Q: The target is a bacterial DUF4258 domain-containing protein: MPTFLSYKEDKMSSFEPPYFEIVTPLGIKVRTTLSHWTKIITIKHPIMAGQENIVKQTLQFPTEIRRSKTDLDVYLYYKYQLPYFVCVVAKHLNRDGFIITAYRTNNIKRGDLIWTT

The starting design is a 63-residue minibinder: MSEKELKELRAFVSVKSEELIRELKNGNLDIARDILRQIAQAIVYATSDEYEELLEEEDEEDQ

Predicted starting complex, target first:
Amino acid sequence: MPTFLSYKEDKMSSFEPPYFEIVTPLGIKVRTTLSHWTKIITIKHPIMAGQENIVKQTLQFPTEIRRSKTDLDVYLYYKYQLPYFVCVVAKHLNRDGFIITAYRTNNIKRGDLIWTT
Amino acid sequence: MSEKELKELRAFVSVKSEELIRELKNGNLDIARDILRQIAQAIVYATSDEYEELLEEEDEEDQ
């Protein structure tokens, strides 16, 4: 059984505020932490390093939003940045969202189209 | 996810669940909502690599 005092100290030390938060056209407040964003840009998709502003724009003013068929709580926010697209993938829970990943792609064939400009 | 990472996630969620129940008993609904959000965030980030692997069926770009 974890002690109350131990949890209280861990809670304070383990709490990580959002690095950024954006309300999307679906009314969902989507966010990430610095530690998770760092994982994205150092391990998963290094081309996204320094691209916080385009990720924010993709969430706030997407060209289209698609819903994953694999997980119905997952949404793919696309922004056309020809000759490529930016995709921000987020899991929604109620009115909150959490960035799973973000990347550049040449292909939008994923999920069901649910929203477009 | 390793057995160690899963054990750490389980411990975190266990502690936060106790806190959530306590805040609900105290009527601190805004705090309770924040604790729920913290639990959900931890799970989403812990499973994010597995979800990216599942995107291959429909969302994988050719690299």

Where do they meet?

A: The binder's second helix lies across target strands bearing Phe98, Ile100 and Thr101, beside a helix carrying His36, Lys39 and Lys44. The binder's acidic end reaches target Arg110. Every structure and every binding outcome here is computed, not measured. Each round mutates the binder and is compared with the reference, the best design so far.

Q: What does p.Tyr45Thr + p.Ser48Tyr do?

A: It ranks worse. Binder Tyr45 originally rests against target His36 and Phe98, and Ser48 against target Ile100. The variant has no reliable placement, so crowding by the larger Tyr48 is only a guess. The starting design remains the reference.

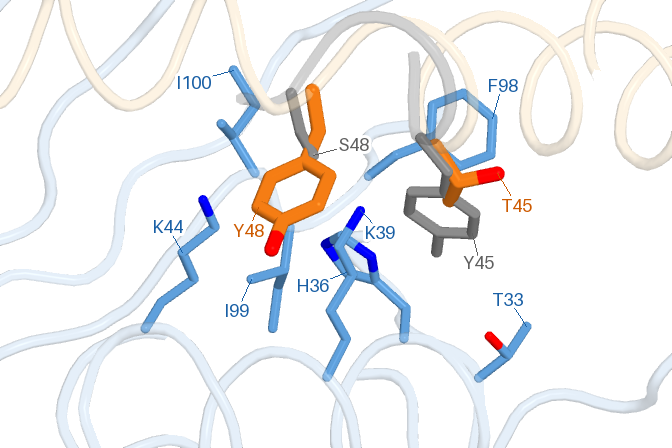
Mutations p.Tyr45Thr + p.Ser48Tyr near target His36, Phe98 and Ile100, with old side chains gray, new ones orange and target residues blue. Only one of the repeated predictions is pictured each time, with dashes for its possible hydrogen bonds; the text goes by what most predictions agree on, which may be fewer bonds.

Q: And p.Glu18Val + p.Arg37Leu + p.Tyr45Phe?

A: Computed binding goes up, and this becomes the reference. Leu37 still touches target Asp96, giving up arginine's salt bridge but also its likely repulsion from target Arg31. Phe45 keeps target His36 and trades Phe98 for Lys39 and Ile40. Position 18 has no lasting contact either way. The pose shifts, and binder Asp49 loses its salt bridge to target Lys39. No single mutation can claim the gain.

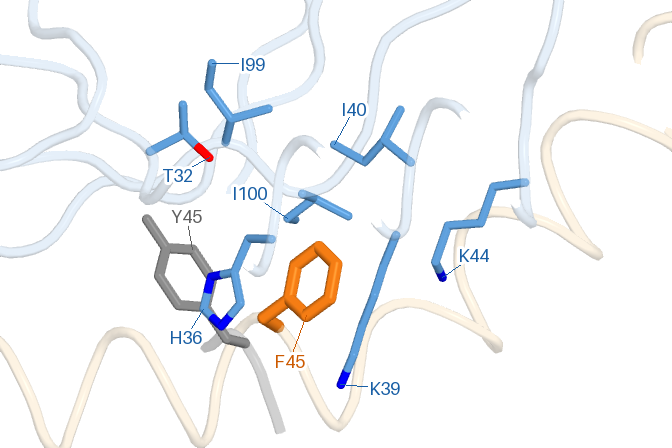
Mutation p.Tyr45Phe beside target His36, Lys39 and Ile40.

Q: How about p.Lys16Gln + p.Val44Ala + p.Glu52Arg?

A: The calculation strongly disfavors it and finds no dependable pose. In the reference, binder Lys16 only grazes target Phe15, Val44 sits against target Lys91 and Phe98, and Glu52 hydrogen-bonds to target His45 and Thr101. Alanine offers less nonpolar surface, and arginine brings positive charge near target Lys44; either could matter.

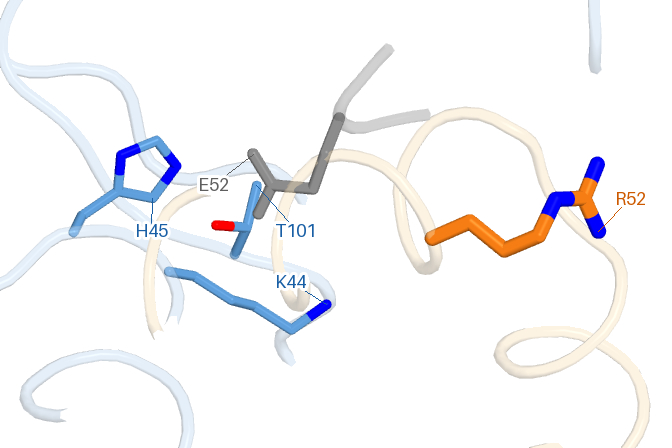
Mutation p.Glu52Arg, laid onto the earlier design's pose, near target Lys44, His45 and Thr101.

Q: What comes of p.Glu52Leu + p.Leu55Thr?

A: It ranks far worse. Leu52 touches target Lys44, Ile100 and Thr101, but cannot make glutamate's hydrogen bonds. Position 55 loses its backbone hydrogen bond to target Lys109, with threonine meeting Val89 and Tyr103 instead. The pose moves, and binder Ser48 no longer bonds to target Lys44. Nonpolar contact seems a poor substitute for these polar links.

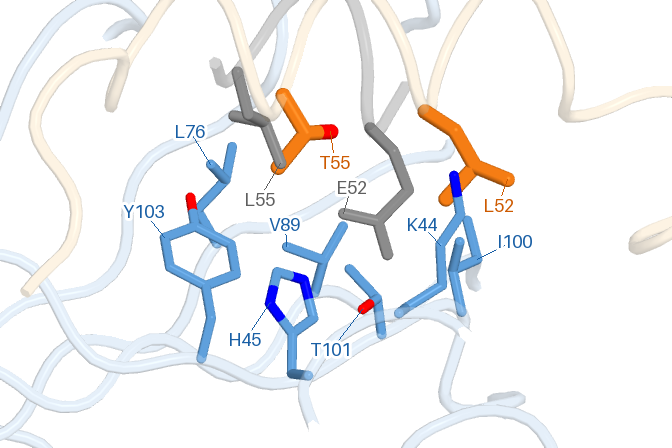
Mutations p.Glu52Leu + p.Leu55Thr among target Lys44, Val89, Thr101 and Tyr103.

Q: And p.Tyr51Glu alone?

A: This is predicted to weaken binding. Binder Tyr51 hydrogen-bonds to target Ser68 and lies against Asp71 and Val74. Glutamate gives up those contacts and puts a negative charge beside Asp71, probably a repulsive pairing. Binder Glu52 also loses its bond to target His45.

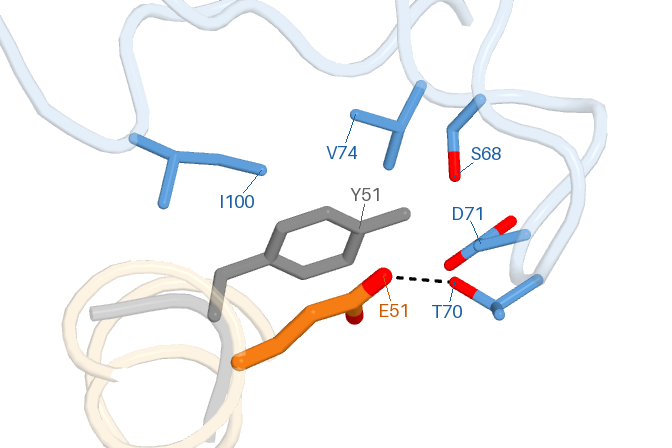
Mutation p.Tyr51Glu near target Ser68, Asp71 and Val74.

Q: What about p.Phe45Ile + p.Ser48Glu + p.Leu55Phe?

A: Computed binding goes down sharply, with no trustworthy pose. The mutations disturb binder Phe45 against target His36, Ser48 against target Lys44 and Ile100, and Leu55 against target Lys109. Both 48 and 55 grow, so crowding is plausible but unproven.

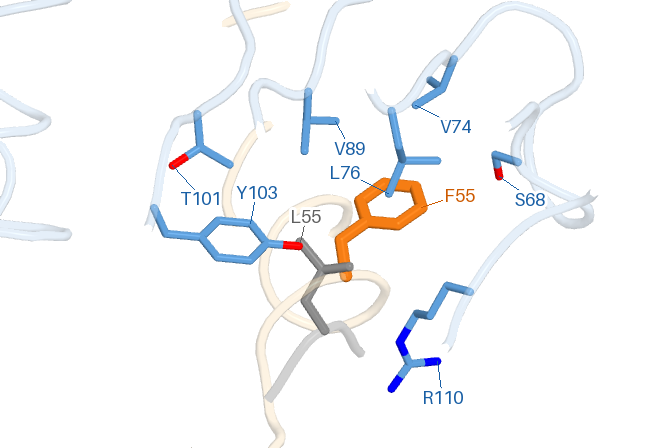
Mutation p.Leu55Phe near target Leu76, Val89 and Tyr103.

Q: Does p.Asp62Lys change anything?

A: It ranks about the same, so the reference stays. Neither side chain holds a contact with the target, which may be why reversing the charge in this tail matters little. A new contact between binder Ile31 and target Lys11 brings no evident gain.

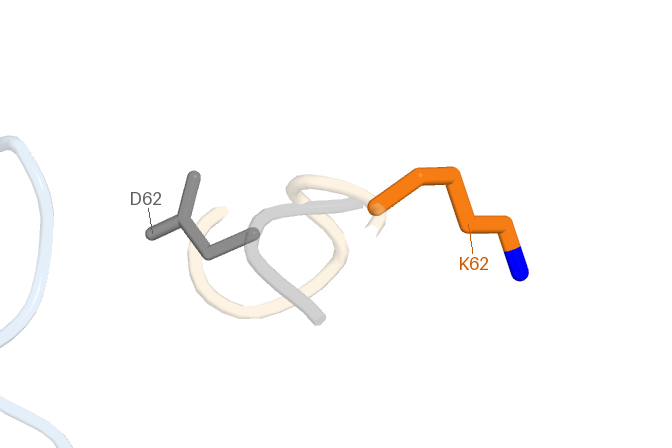
Mutation p.Asp62Lys, with the old binder laid onto the new pose and no target residue close enough to draw.

Q: What happens with p.Ile43Glu?

A: The calculation favors it, making it the new reference. Neither isoleucine nor glutamate steadily touches the target here, but the pose shifts. Binder Val44 gains target Ile100, and Ser48 switches its hydrogen bond from target Lys44 to Lys39. Meanwhile binder Phe45 loses target Ile40, and binder Arg33 approaches the like-charged target Arg31. These mixed changes do not clearly explain the gain.

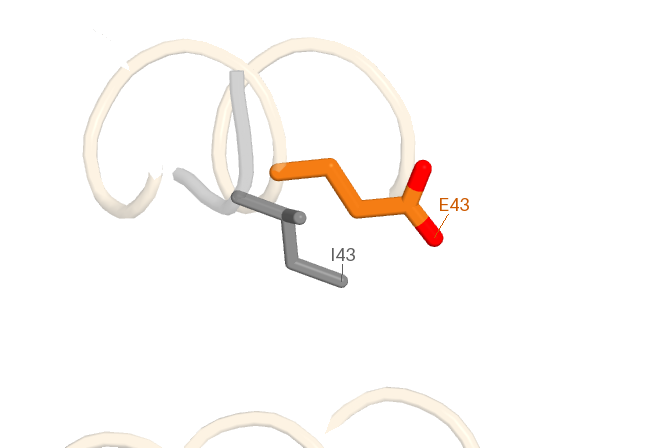
Mutation p.Ile43Glu, with no target residue close enough to draw.

Q: And p.Leu37Phe + p.Asp59Trp?

A: The pair is expected to hurt badly, and the binder's placement becomes uncertain. Leu37 in the reference lies against target Asp96 and Phe98, while Asp59 just brushes target Lys109 and Arg110. Large rings may fit poorly, and tryptophan removes an acid near basic residues.

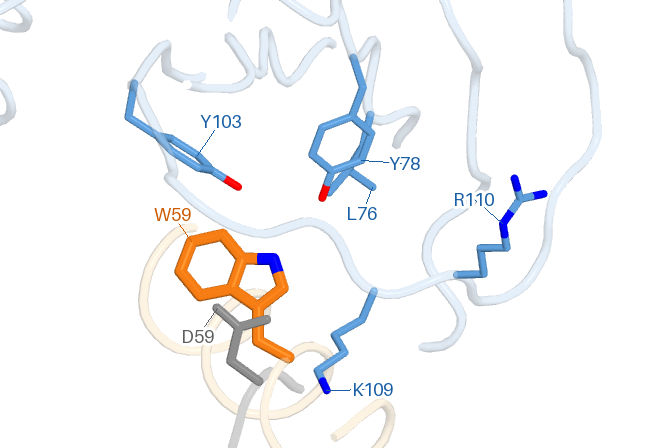
Mutation p.Asp59Trp near target Tyr103, Lys109 and Arg110.

Q: How does p.Tyr51Met + p.Glu52Asp fare?

A: Computed binding goes down. Binder Tyr51 now hydrogen-bonds to target Asp71 and Lys91 while covering Val74 and Ile100; methionine keeps only Ile100. Asp52 retains the salt bridge that glutamate makes with target Lys44, but loses the bonds to His45 and Thr101, presumably being too short. Binder Leu37 also leaves target Phe98.

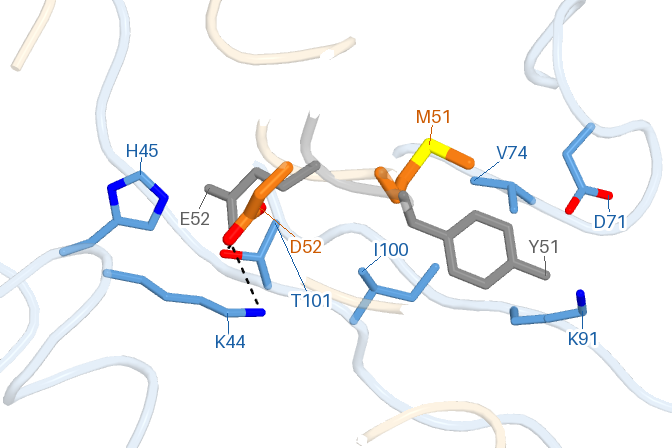
Mutations p.Tyr51Met + p.Glu52Asp among target Lys44, His45, Asp71, Ile100 and Thr101.

Q: What of p.Tyr51Gln + p.Leu54Val + p.Leu55Met?

A: Computed binding is essentially unchanged, and the reference stays. Gln51 keeps the hydrogen bond to target Asp71 and the contact with Ile100, but loses Val74 and Lys91. Val54 sits more firmly against target Thr70, and Met55 trades target Arg110 for Val89 and Lys109. Binder Glu58 and Asp62 both pick up target Lys69. Gains and losses may cancel.

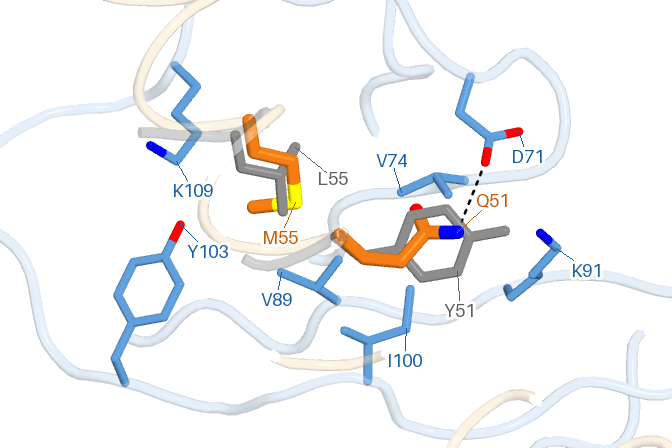
Mutations p.Tyr51Gln + p.Leu55Met near target Asp71, Val89, Ile100 and Lys109.

Q: And p.Phe45Asn + p.Leu54His?

A: This pair is predicted to strengthen binding and is carried forward as the reference. Asn45 stays against target His36, leaves Lys39 and adds a hydrogen bond to Thr33. Where Leu54 hardly reached target Thr70, histidine rests on it and hydrogen-bonds to target Asp71. Binder Ser48 returns to target Lys44 and Ile100, and Leu55 gains target Leu76, though Leu37 loses target Phe98. Polar side chains appear to suit these polar neighbors, but neither mutation is tested alone.

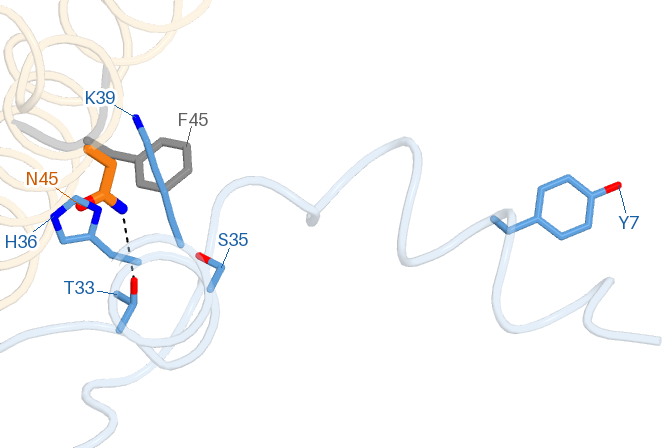
Mutation p.Phe45Asn beside target Thr33 and His36.

Q: What does p.Gln38Asn + p.Glu52Asp + p.Glu61Pro give?

A: A design that ranks far worse. Asn38 still touches target Phe15, and position 61 stays clear of the target. Asp52 again keeps target Lys44 but drops the hydrogen bonds to His45 and Thr101. As the pose shifts, binder Asn45 loses its bond to target Thr33, and Asp49 its salt bridge to target Lys44. The shorter acid is a reasonable suspect.

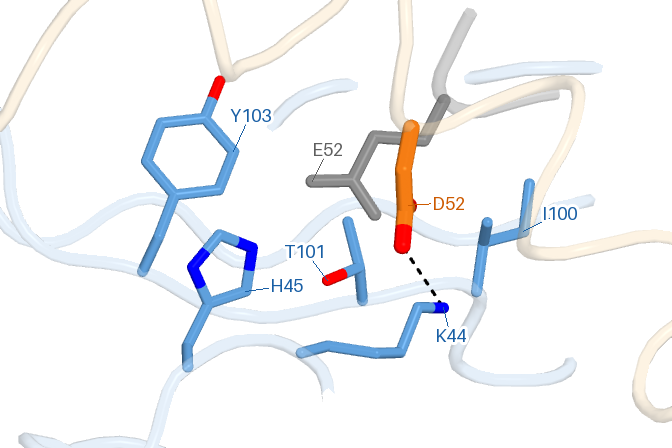
Mutation p.Glu52Asp near target Lys44, His45 and Thr101.

Q: How about p.Gln41Tyr by itself?

A: It is strongly disfavored by the calculation. Binder Gln41 nestles against target Thr33 and Phe98, whereas the tyrosine variant has no convincing pose. A rigid ring may not fit where a slender, flexible amide does.

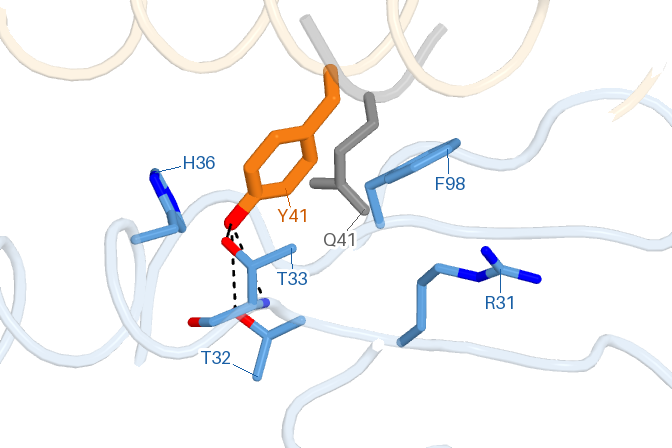
Mutation p.Gln41Tyr near target Arg31, Thr33 and Phe98.

Q: And p.Gln41Tyr + p.Glu52Lys + p.Glu61Asp?

A: Computed binding again goes far down, without a reliable pose. Lysine replaces the acid that pairs with target Lys44, and Glu61 has no lasting contact to lose. Since p.Gln41Tyr alone is so costly, this round says little about the other two.

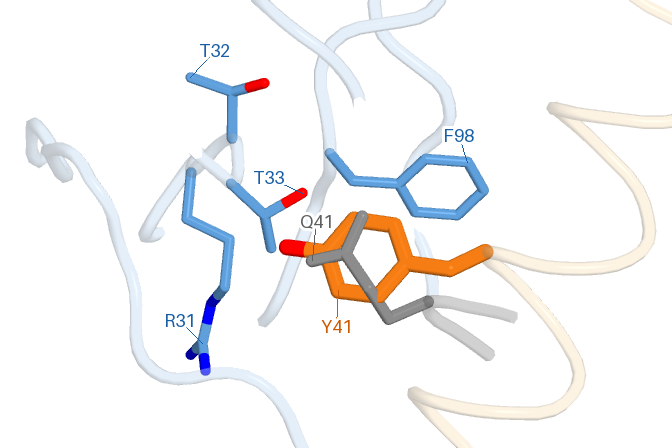
Mutation p.Gln41Tyr beside target Thr32, Thr33 and Phe98.

Q: What about p.Gln41Leu?

A: Leucine is predicted to weaken binding greatly, also leaving the placement unresolved. It is close to glutamine in size, so bulk alone seems insufficient as an explanation. The spot by target Thr33 and Phe98 may need an unbranched or polar side chain, although Gln41 shows no hydrogen bond to the target.

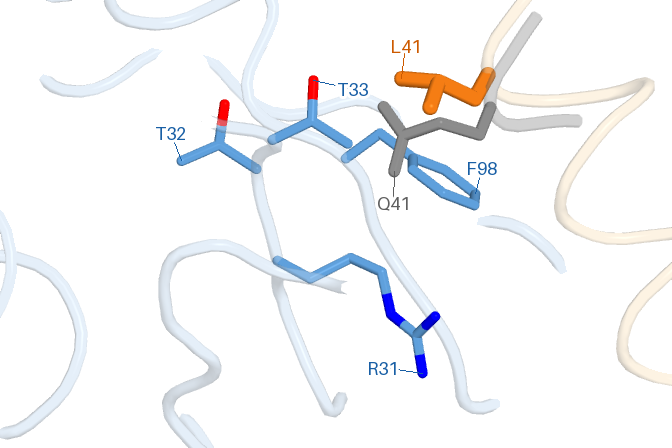
Mutation p.Gln41Leu near target Thr33 and Phe98.

Q: And p.Ala40Tyr + p.Glu52Trp?

A: These are expected to hurt severely, and no credible pose emerges. Binder Ala40 sits against target Phe98, perhaps with little room for a ring. Tryptophan cannot reproduce Glu52's charge pairing with target Lys44. Either mutation could be responsible.

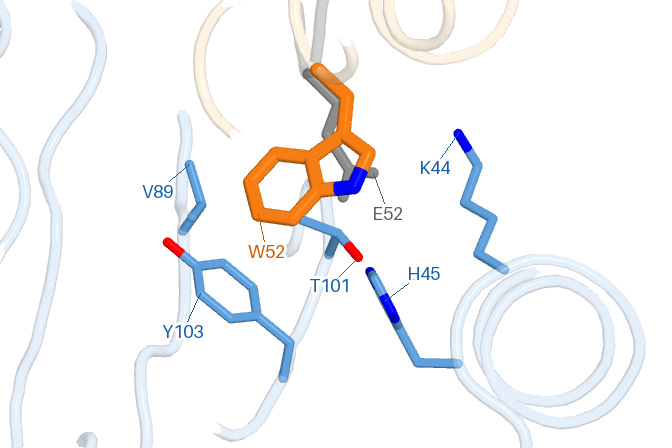
Mutation p.Glu52Trp near target Lys44, His45 and Thr101.

Q: Which design is best overall?

A: The one carrying p.Glu18Val + p.Arg37Leu + p.Ile43Glu + p.Tyr45Asn + p.Leu54His relative to the start. It ranks far better than the starting design, with a confidently predicted interface in which Glu43 now forms a salt bridge with target Lys91.

Its sequence is: MSEKELKELRAFVSVKSVELIRELKNGNLDIARDILLQIAQAEVNATSDEYEEHLEEEDEEDQ

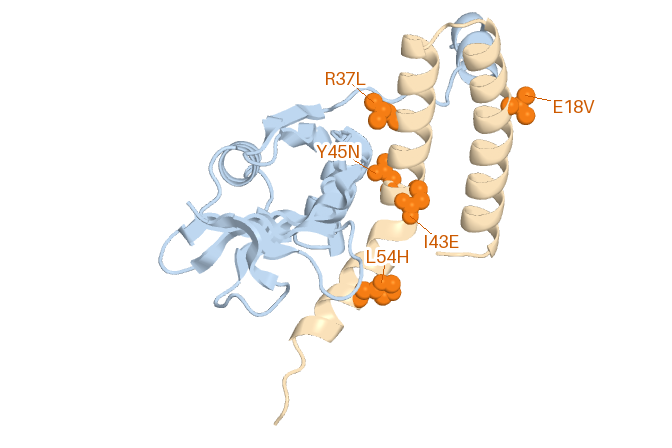
The final complex, with the target pale blue, the binder pale orange and side chains that differ from the start as orange spheres.

Q: What does this target want from a binder?

A: The predictions favor a helix that covers target Phe98 and Ile100 with compact side chains, namely Ala40, Val44 and Ser48, alongside Gln41, where both replacements are very costly alone. They favor glutamate at binder position 52, long enough to link target Lys44, His45 and Thr101. Every variant replacing it ranks worse, though each carries other mutations too.

Around that core, the favored design has hydrogen-bonding side chains: Asn45 for target Thr33, Tyr51 for target Lys91 and His54 for target Asp71. Binder Leu55 covers target Leu76 and Val89, while the acids Glu43, Asp49 and Asp59 meet target Lys91, Lys39 and Lys44, and Arg110, respectively.

The predictions argue against an acid at binder position 51 and against tyrosine or leucine at 41. Less certainly, they disfavor shortening or neutralizing Glu52, reversing its charge, and adding large rings at 37, 40, 48, 55 or 59.